# A nanobody against a tyrosine-centred site on a phage protein

A tyrosine sits at the heart of this site on the target, a phage protein, offering a ring to pack against and a hydroxyl for hydrogen bonding. Small, mostly nonpolar residues line its helix, and a neighbouring loop and strands add charged and aromatic groups.

Target sequence: MMTNMREEFEDRFPIPEGIEWRDTDYFPVQTDNVHVYVALAGVSARYTSMWKAWQASRAALRVELPDDGIEDCRRDWQNSCRDNFDTGYCYATDRITQALQQAGIEVK

Starting nanobody: QLQLVESGGGLVQPGGSLRLSCEASGFTSPPNLMGWYRQAPGKQRELVAFIDLGLGTTYADSVKGRFTISRDNAKNTVYLQMNSLRPEDTAIYYCAALLFSGYDEEEYWGKGTPVTVSS

Computed backbone of the complex, before any changes:
Amino acid sequence: MMTNMREEFEDRFPIPEGIEWRDTDYFPVQTDNVHVYVALAGVSARYTSMWKAWQASRAALRVELPDDGIEDCRRDWQNSCRDNFDTGYCYATDRITQALQQAGIEVK
Amino acid sequence: QLQLVESGGGLVQPGGSLRLSCEASGFTSPPNLMGWYRQAPGKQRELVAFIDLGLGTTYADSVKGRFTISRDNAKNTVYLQMNSLRPEDTAIYYCAALLFSGYDEEEYWGKGTPVTVSS
């Protein structure tokens, strides 16, 4: 699991004032005022729902690219008749991977 | 049917202790907050103590240090340990569950359990 998913979410949707991450979810910051705490609980619940939707969306979006992966593209091939094909394949694959990642879709 | 059932109220002398319990049933997922309100005769209902899904707690100033709230999320049950009880704690104690659905806040209540602190 990439730890950056929460950072990306929080960058796009900043944590509301009075809300903090606690273990596995967002909750109100500890306060001495019970009325303030209950009000913040509503805010934290809505933000947590957004976070869970973000996670579910990312988990549901998967793309697997054709097998002839990027790893082979940078190897020095002893069979030179394939070098131009592999170069074009790697270029296209890199371009496609970048476009999918910019759209928030996991590639693998 | 969503239901909150309180138990543990009664008559107790000043300085005594009681433990309230509240079992929630019919909820498809644990409520965001569970806790207790109380209402004394002729007074407005007031917040006493609440606990969230992460077990964070909050208390009214009047009960801090004397009351302890706890929660079993697997059983949807909340407990209120009340120590050093005073006559001013006399009230009907209502279990409450707060659910947040979209932009709506829904409050669910039990029937209440009376607590009387008197000599």

All structures and outcomes here come from comparing computed predictions, and none is measured. Numbering is sequential along each chain, without an antibody scheme. Each candidate is made by changing the running best nanobody, initially the starting design, and is compared with it.

## CDR1 and the centre of the site

Q: Binder L33, in CDR1, rests against target V38 and A41. Should L33F go into the affinity-maturation round?

A: Optional; predicted binding seems unaffected, and the change is not kept. The ring reaches target F27, P28, Y37 and A41 but leaves V38, which binder L47 picks up. Binder Y103 loses target R46, so gains and losses may cancel.

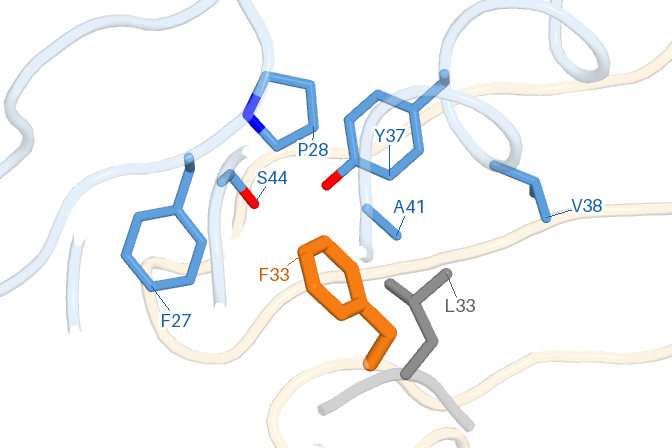
L33F, with the old side chain gray, the new one orange, and target residues including F27, Y37 and A41 blue. Only one of the repeated predictions is pictured each time, with dashes for its possible hydrogen bonds; the text goes by what most predictions agree on, which may be fewer bonds.

Q: Binder F50 touches target V38, and binder D52 forms a salt bridge with target R22 while contacting F27 and Y37. Binder T58 meets target V34 and Y37, and binder F100 covers target A41, G42 and A45. Is binding impaired by F50Y + D52E + T58Q + F100L?

A: Yes, it is predicted to be impaired. The candidate cannot be placed reliably on the target, and no single change can be blamed.

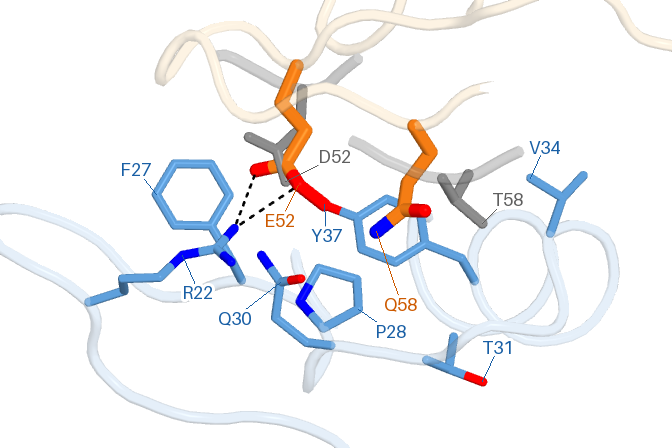
D52E + T58Q beside target residues including R22, F27, V34 and Y37.

## The CDR2 backbone and CDR3

Q: The backbone of binder T57, in CDR2, hydrogen-bonds to target Q30. What does T57P do to complex formation?

A: Complex formation is predicted to be disfavoured, and no dependable bound arrangement emerges. Proline restricts backbone angles and lacks an amide hydrogen, so it may distort this stretch of CDR2.

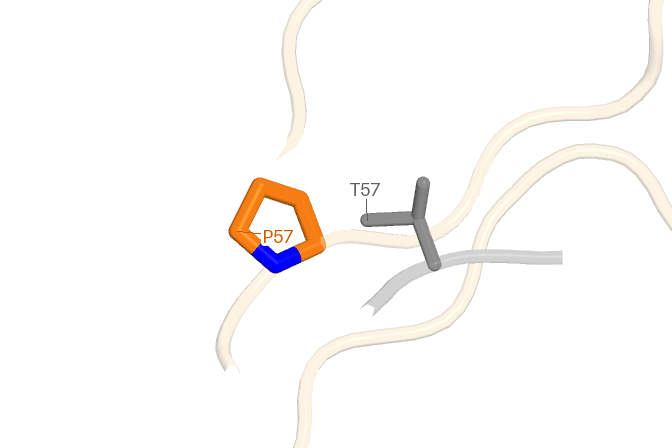
T57P, with no target residue near enough to draw.

Q: Binder L99, in CDR3, has no consistent contact with the target. Is L99S likely to strengthen binding?

A: No, it is predicted to be neutral, and L99 stays. Serine finds no lasting partner either, which suggests that this side chain contributes little to the interface.

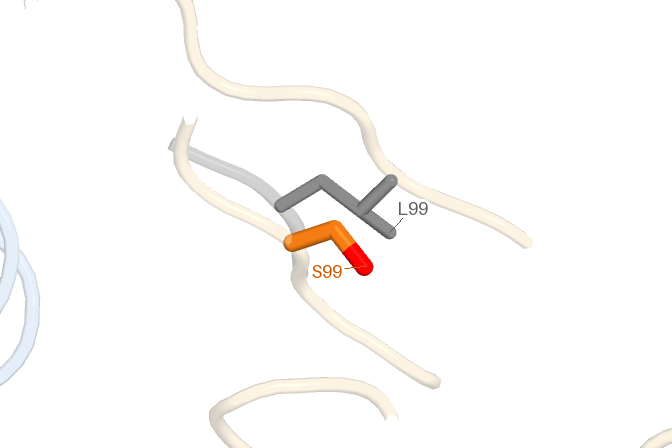
L99S, with no target residue within drawing range.

## The CDRs facing the target's loop and helix

Q: Binder T58, in CDR2, lies against target V34 and Y37. Would T58F disrupt binding?

A: No, modelled binding looks undisturbed, and the running best stands. Phenylalanine meets target D32, N33 and V34 but gives up Y37. Binder L47 also loses target H35, binder G56 its hydrogen bond to target Y37, and binder K64 its salt bridge to target D32. These losses probably offset the new packing on the loop.

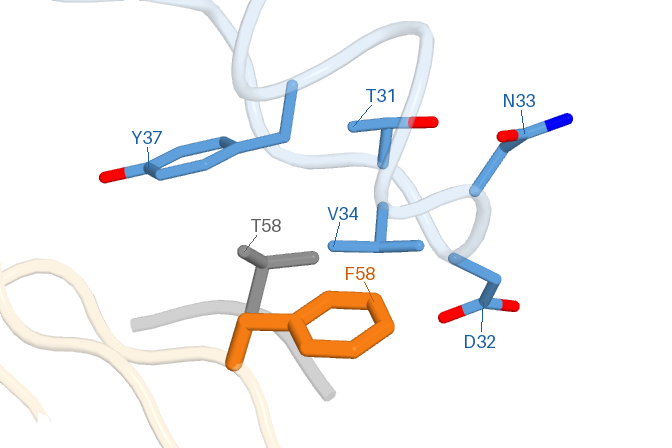
T58F with target T31, D32, N33, V34 and Y37.

Q: Binder L33 touches target V38 and A41, binder F50 also meets target V38, binder G54 grazes target R22 and F27, and binder T58 contacts target V34 and Y37. Is binding lower or higher after L33I + F50L + G54R + T58K?

A: Lower, by prediction, with a placement too uncertain to read contacts from. Positive charge near target R22 could be unwelcome, as could reshaped packing on the helix, but the effects cannot be separated.

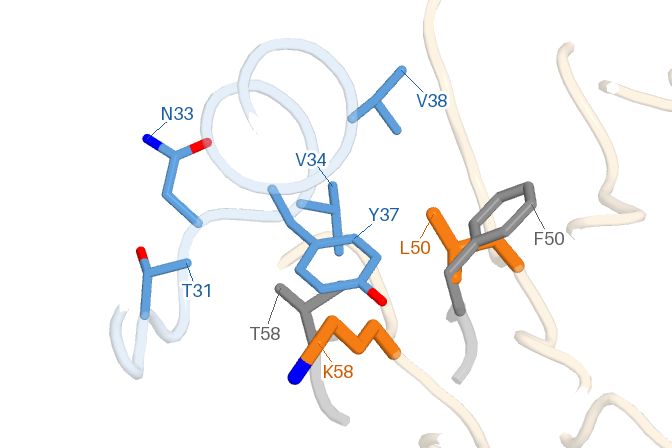
T58K + F50L near target residues including V34, Y37 and V38.

Q: Binder T57 holds target Q30 through a backbone hydrogen bond. Should T57N go into the affinity-maturation round?

A: Optional; computed binding is about the same, and T57 stays. Asparagine makes the same bond, presumably because a main-chain interaction does not need threonine's particular side chain.

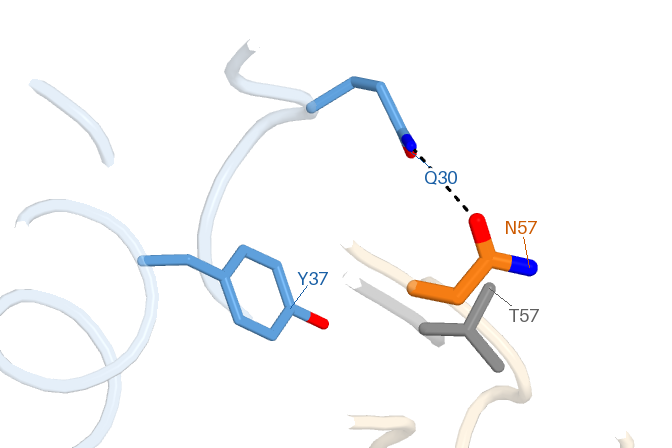
T57N with target Q30 and Y37.

Q: Binder N32, in CDR1, only brushes target A45. Is binding impaired by N32L?

A: No, it is predicted to be preserved, though the change is not adopted. Leucine reaches target F27, while binder L33 loses target V38 and binder G56 and T57 lose their backbone bonds to target Y37 and Q30. This looks like an even trade.

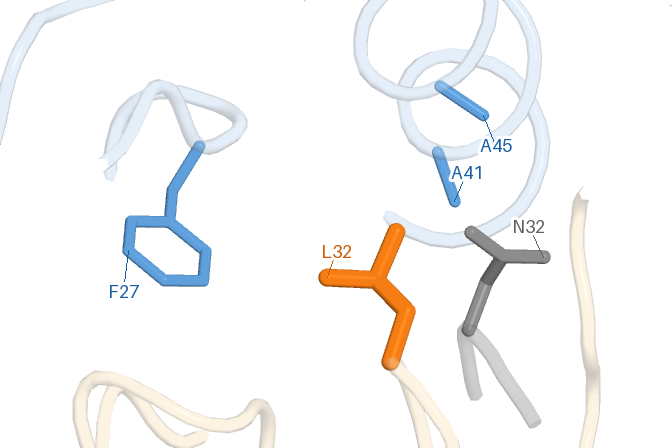
N32L with target F27, A41 and A45.

Q: Binder L33 sits on target V38 and A41, and the binder G56 backbone bonds to target Y37. Binder G54 skims target R22 and F27, as binder L98 does target V38. What does L33V + G54H + G56D + L98D do to complex formation?

A: It is predicted to be disfavoured, and the complex is poorly defined. Replacing glycines may crowd CDR2, and aspartate is a poor partner for valine, but neither explanation is tested alone.

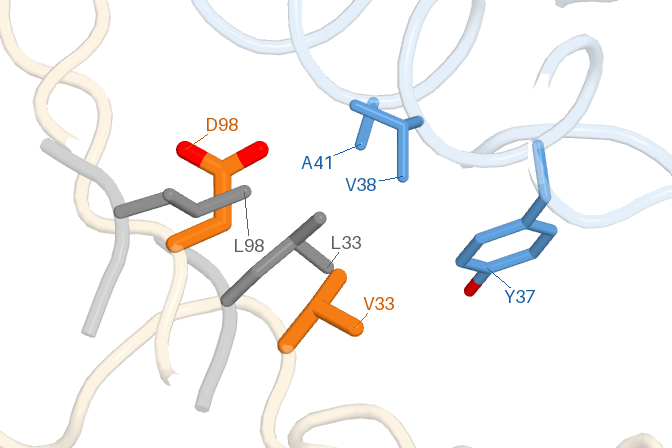
L33V + L98D with target Y37, V38 and A41.

Q: The short, polar side chain of binder T58 touches target V34 and Y37. Is T58L likely to strengthen binding?

A: Yes, stronger binding is predicted, and this candidate becomes the running best. Leucine keeps target V34 and Y37 while adding T31 and D32. Binder L33 gains target Y37, binder F50 shifts from target V38 to V34 and Y37, and binder L47 loses target H35. Unlike phenylalanine, leucine seems to reach the loop while consolidating the nonpolar cluster around the central tyrosine.

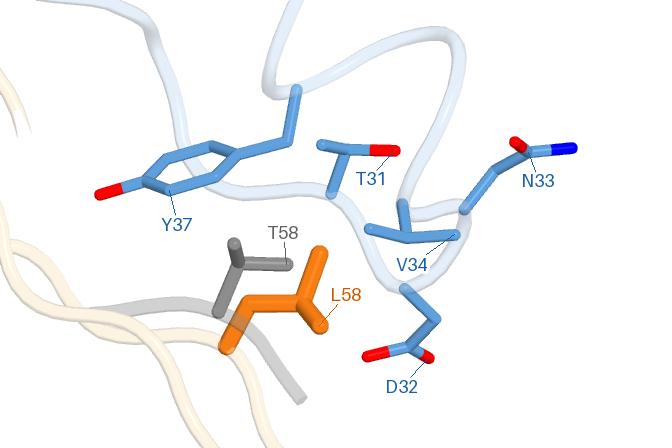
T58L with target T31, D32, N33, V34 and Y37.

## The target's strands and the CDR3 flank

Q: Binder D52 pairs with target R22 and hydrogen-bonds to target Y37. Binder L53 leans on target F27, binder T57 bonds to target Q30, and binder E105 grazes target V38. Would D52Y + L53V + T57Y + E105F disrupt binding?

A: Yes, predicted binding is severely disrupted, with no trustworthy placement. Tyrosine cannot replace aspartate's salt bridge, which is a plausible cause, although the other changes may contribute.

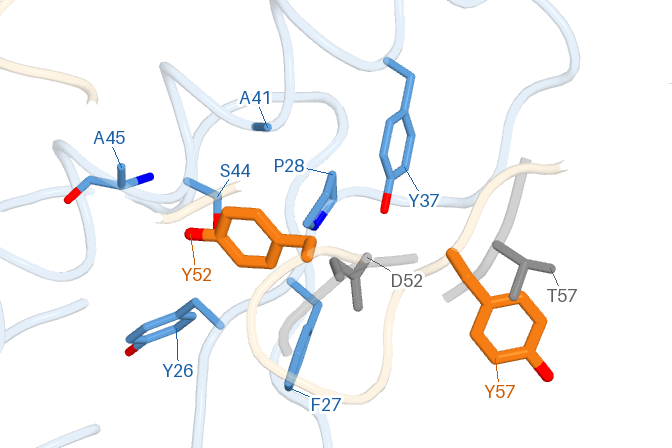
D52Y + T57Y among target residues including F27, P28, Y37 and A41.

Q: Binder E107, in CDR3, has no stable partner on the target. Is binding lower or higher after E107W?

A: Higher in the prediction, so E107W joins T58L in the running best. Tryptophan makes no consistent target contact in this candidate either, so the contacts do not explain the gain.

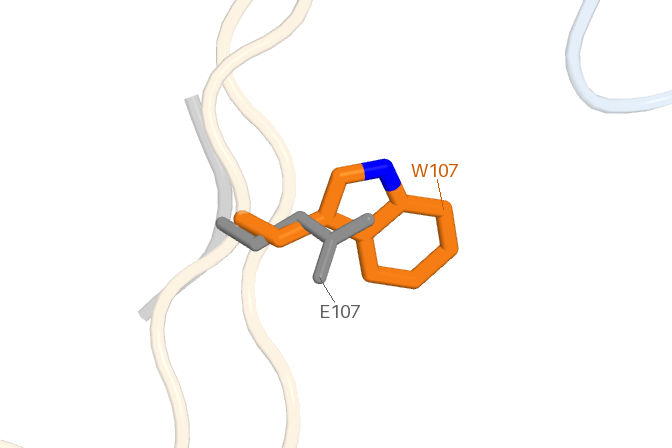
E107W, with no target residue close enough to show.

Q: Binder F100, in CDR3, now covers target V38, A41, G42 and A45. What does F100Y do to complex formation?

A: It is predicted to be disfavoured, and the candidate is set aside. Tyrosine still covers target A41, G42 and A45 but trades packing against V38 for hydrogen bonds to the V38 and G42 backbone. In this setting, those bonds may not repay the cost of taking a hydroxyl out of water.

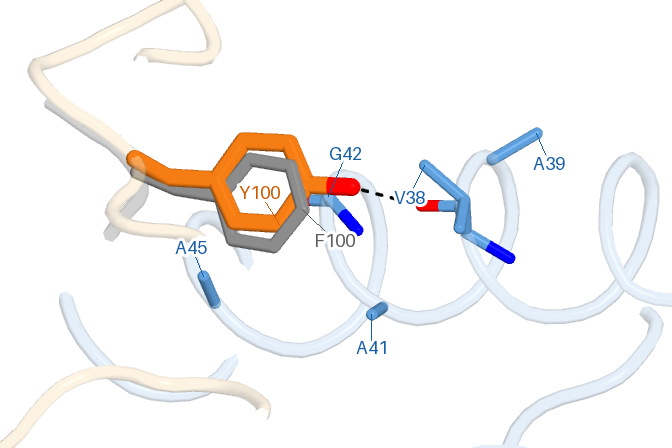
F100Y with target V38, A39, A41, G42 and A45.

Q: Binder I51 and L55 lightly touch target Y37 and R22, respectively. Binder L98 rests on target V38, and binder F100 spans target V38, A41, G42 and A45. Is I51A + L55G + L98V + F100Y likely to strengthen binding?

A: Yes, binding is expected to strengthen, and all four changes enter the running best. Binder A51 and G55 remain marginal contacts. Binder V98 leaves target V38, which binder W107 now meets, and binder D52 regains target F27. Binder Y100 bonds to the target V38 backbone and covers A41, G42 and A45. The smaller side chains may let the loops settle differently, but no single change earns the credit, particularly as F100Y alone is unfavourable.

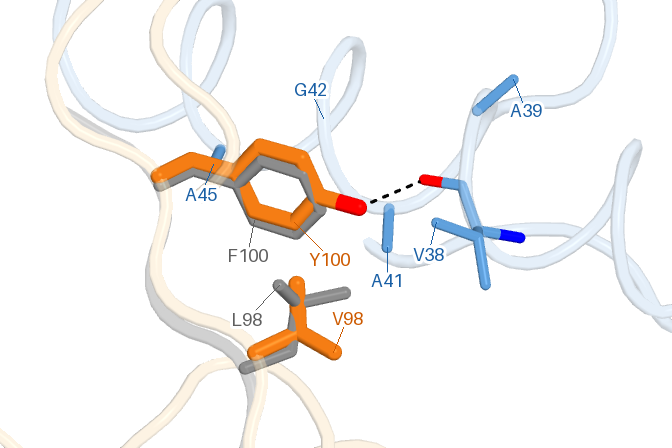
F100Y + L98V beside target residues including V38, A41, G42 and A45.

## CDR2 and the target's charged rim

Q: Binder T57 now only skims target Q30 and Y37. Would T57P disrupt binding in this setting?

A: Yes, modelled binding is weakened. Proline has no lasting target contact, and binder G54 loses a backbone hydrogen bond to target R22. Since the bond to target Q30 is already absent, an altered CDR2 shape is the likelier explanation for both proline results.

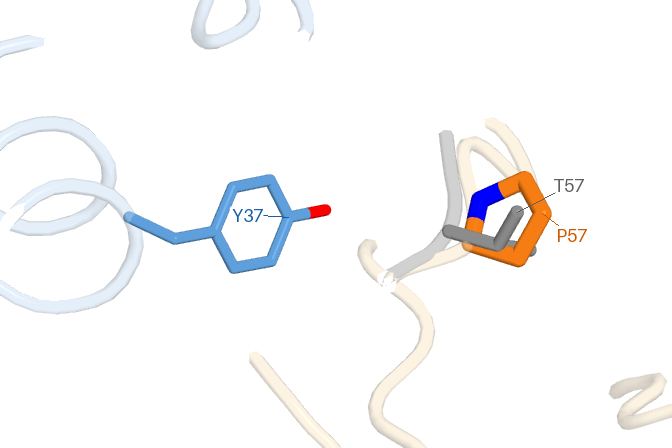
T57P with target Y37.

Q: The binder G56 backbone bonds to target Y37, and binder L58 contacts target T31 through V34 as well as Y37. Binder G102 brushes target R46, against which binder Y103 rests. Is binding lower or higher after G56D + L58N + G102Y + Y103Q?

A: Much lower, as computed, and no reliable complex appears. Making position 58 polar plausibly weakens the central cluster, but its effect cannot be separated from the rest.

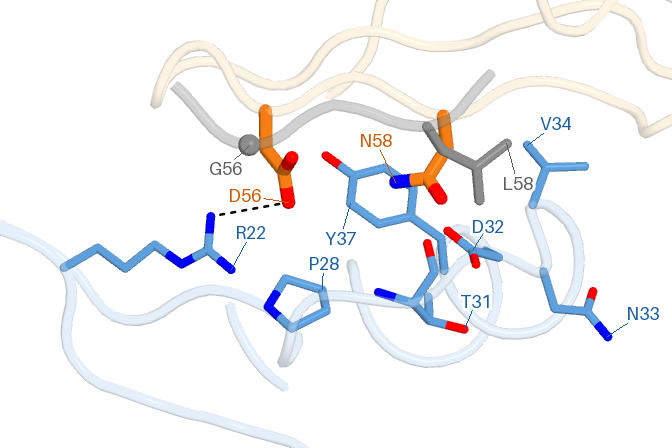
L58N + G56D near target residues including R22, D32, V34 and Y37.

Q: Binder L58 spans the target's loop at T31, D32 and N33 and its helix at V34 and Y37. Should L58V go into the affinity-maturation round?

A: No; it is predicted to undermine binding greatly. Valine keeps only target V34 and Y37. Binder L33 loses target Y37, and binder F50 loses target V34 and Y37. Being nonpolar is apparently not enough, since valine, like threonine, lacks leucine's reach.

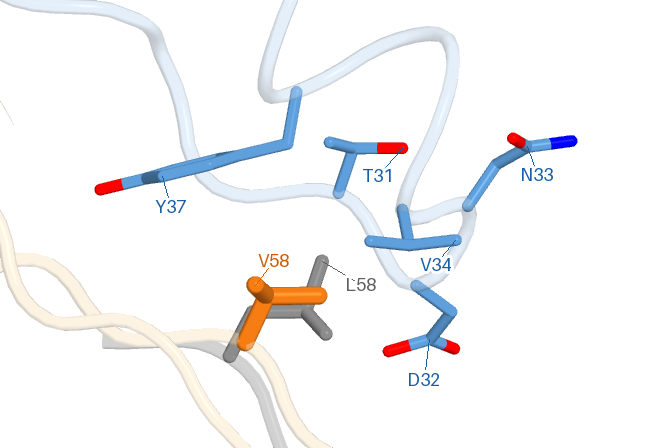
L58V with target T31, D32, N33, V34 and Y37.

Q: Binder D52 forms a salt bridge with target R22, lies against target F27 and Y37, and hydrogen-bonds to the latter. Is binding impaired by D52N?

A: Yes, predicted binding is strongly impaired. Asparagine keeps the contact with target F27 and the bond to Y37, but loses the salt bridge and the packing against Y37. Binder G54 also loses its bond to target R22, and binder L58 loses target T31. Because the two side chains are nearly the same size, the missing charge is the likely cause.

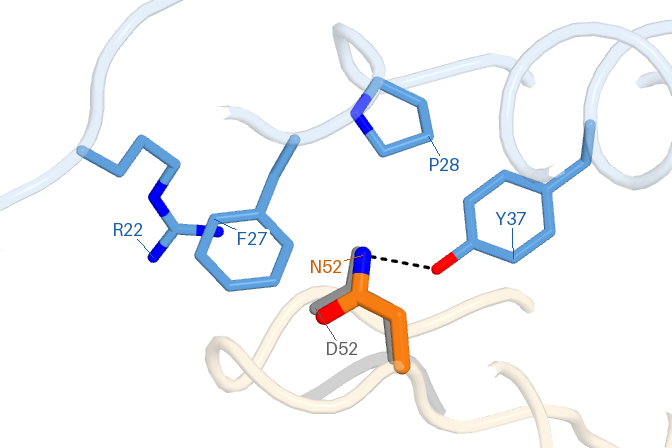
D52N with target R22, F27, P28 and Y37.

## The whole interface

The best design overall carries I51A + L55G + T58L + L98V + F100Y + E107W. It is predicted to bind far better than the start, with moderate confidence in the modelled interface.

Final sequence: QLQLVESGGGLVQPGGSLRLSCEASGFTSPPNLMGWYRQAPGKQRELVAFADLGGGTLYADSVKGRFTISRDNAKNTVYLQMNSLRPEDTAIYYCAAVLYSGYDEEWYWGKGTPVTVSS

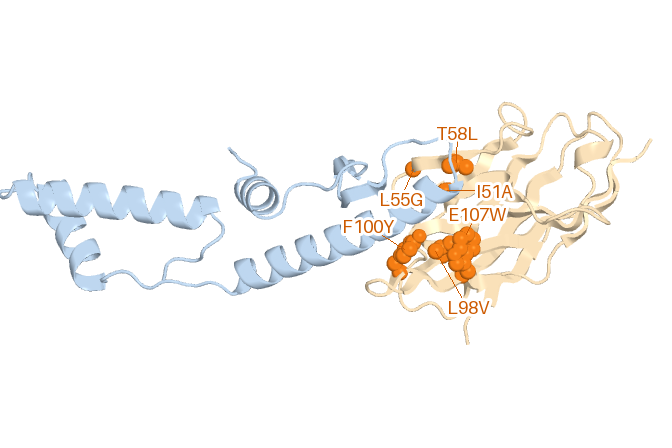
The final complex, with the target pale blue, the binder pale orange, and side chains that differ from the start as orange spheres.

The predictions favour a binder anchored by two CDR2 positions. Position 52 needs a negative charge, supplied by aspartate, opposite target R22. Position 58 needs a nonpolar side chain that reaches both the target's loop and Y37, which leucine does better than threonine, valine or phenylalanine. Binder L33 and F50 complete the packing around target Y37, while binder G54 and G56 supply backbone hydrogen bonds.

In CDR3, the favoured design places aromatic rings along the target helix: binder Y100 over target A41, G42 and A45, binder Y103 on target R46, and binder W107 on target V38. Tyrosine at 100 is supported only together with I51A + L55G + L98V.

The predictions argue against proline at binder position 57, a shorter side chain at 58 and a neutral one at 52. Combinations that put new charges beside the central cluster also fare poorly, and extra contacts bring little when they displace existing ones.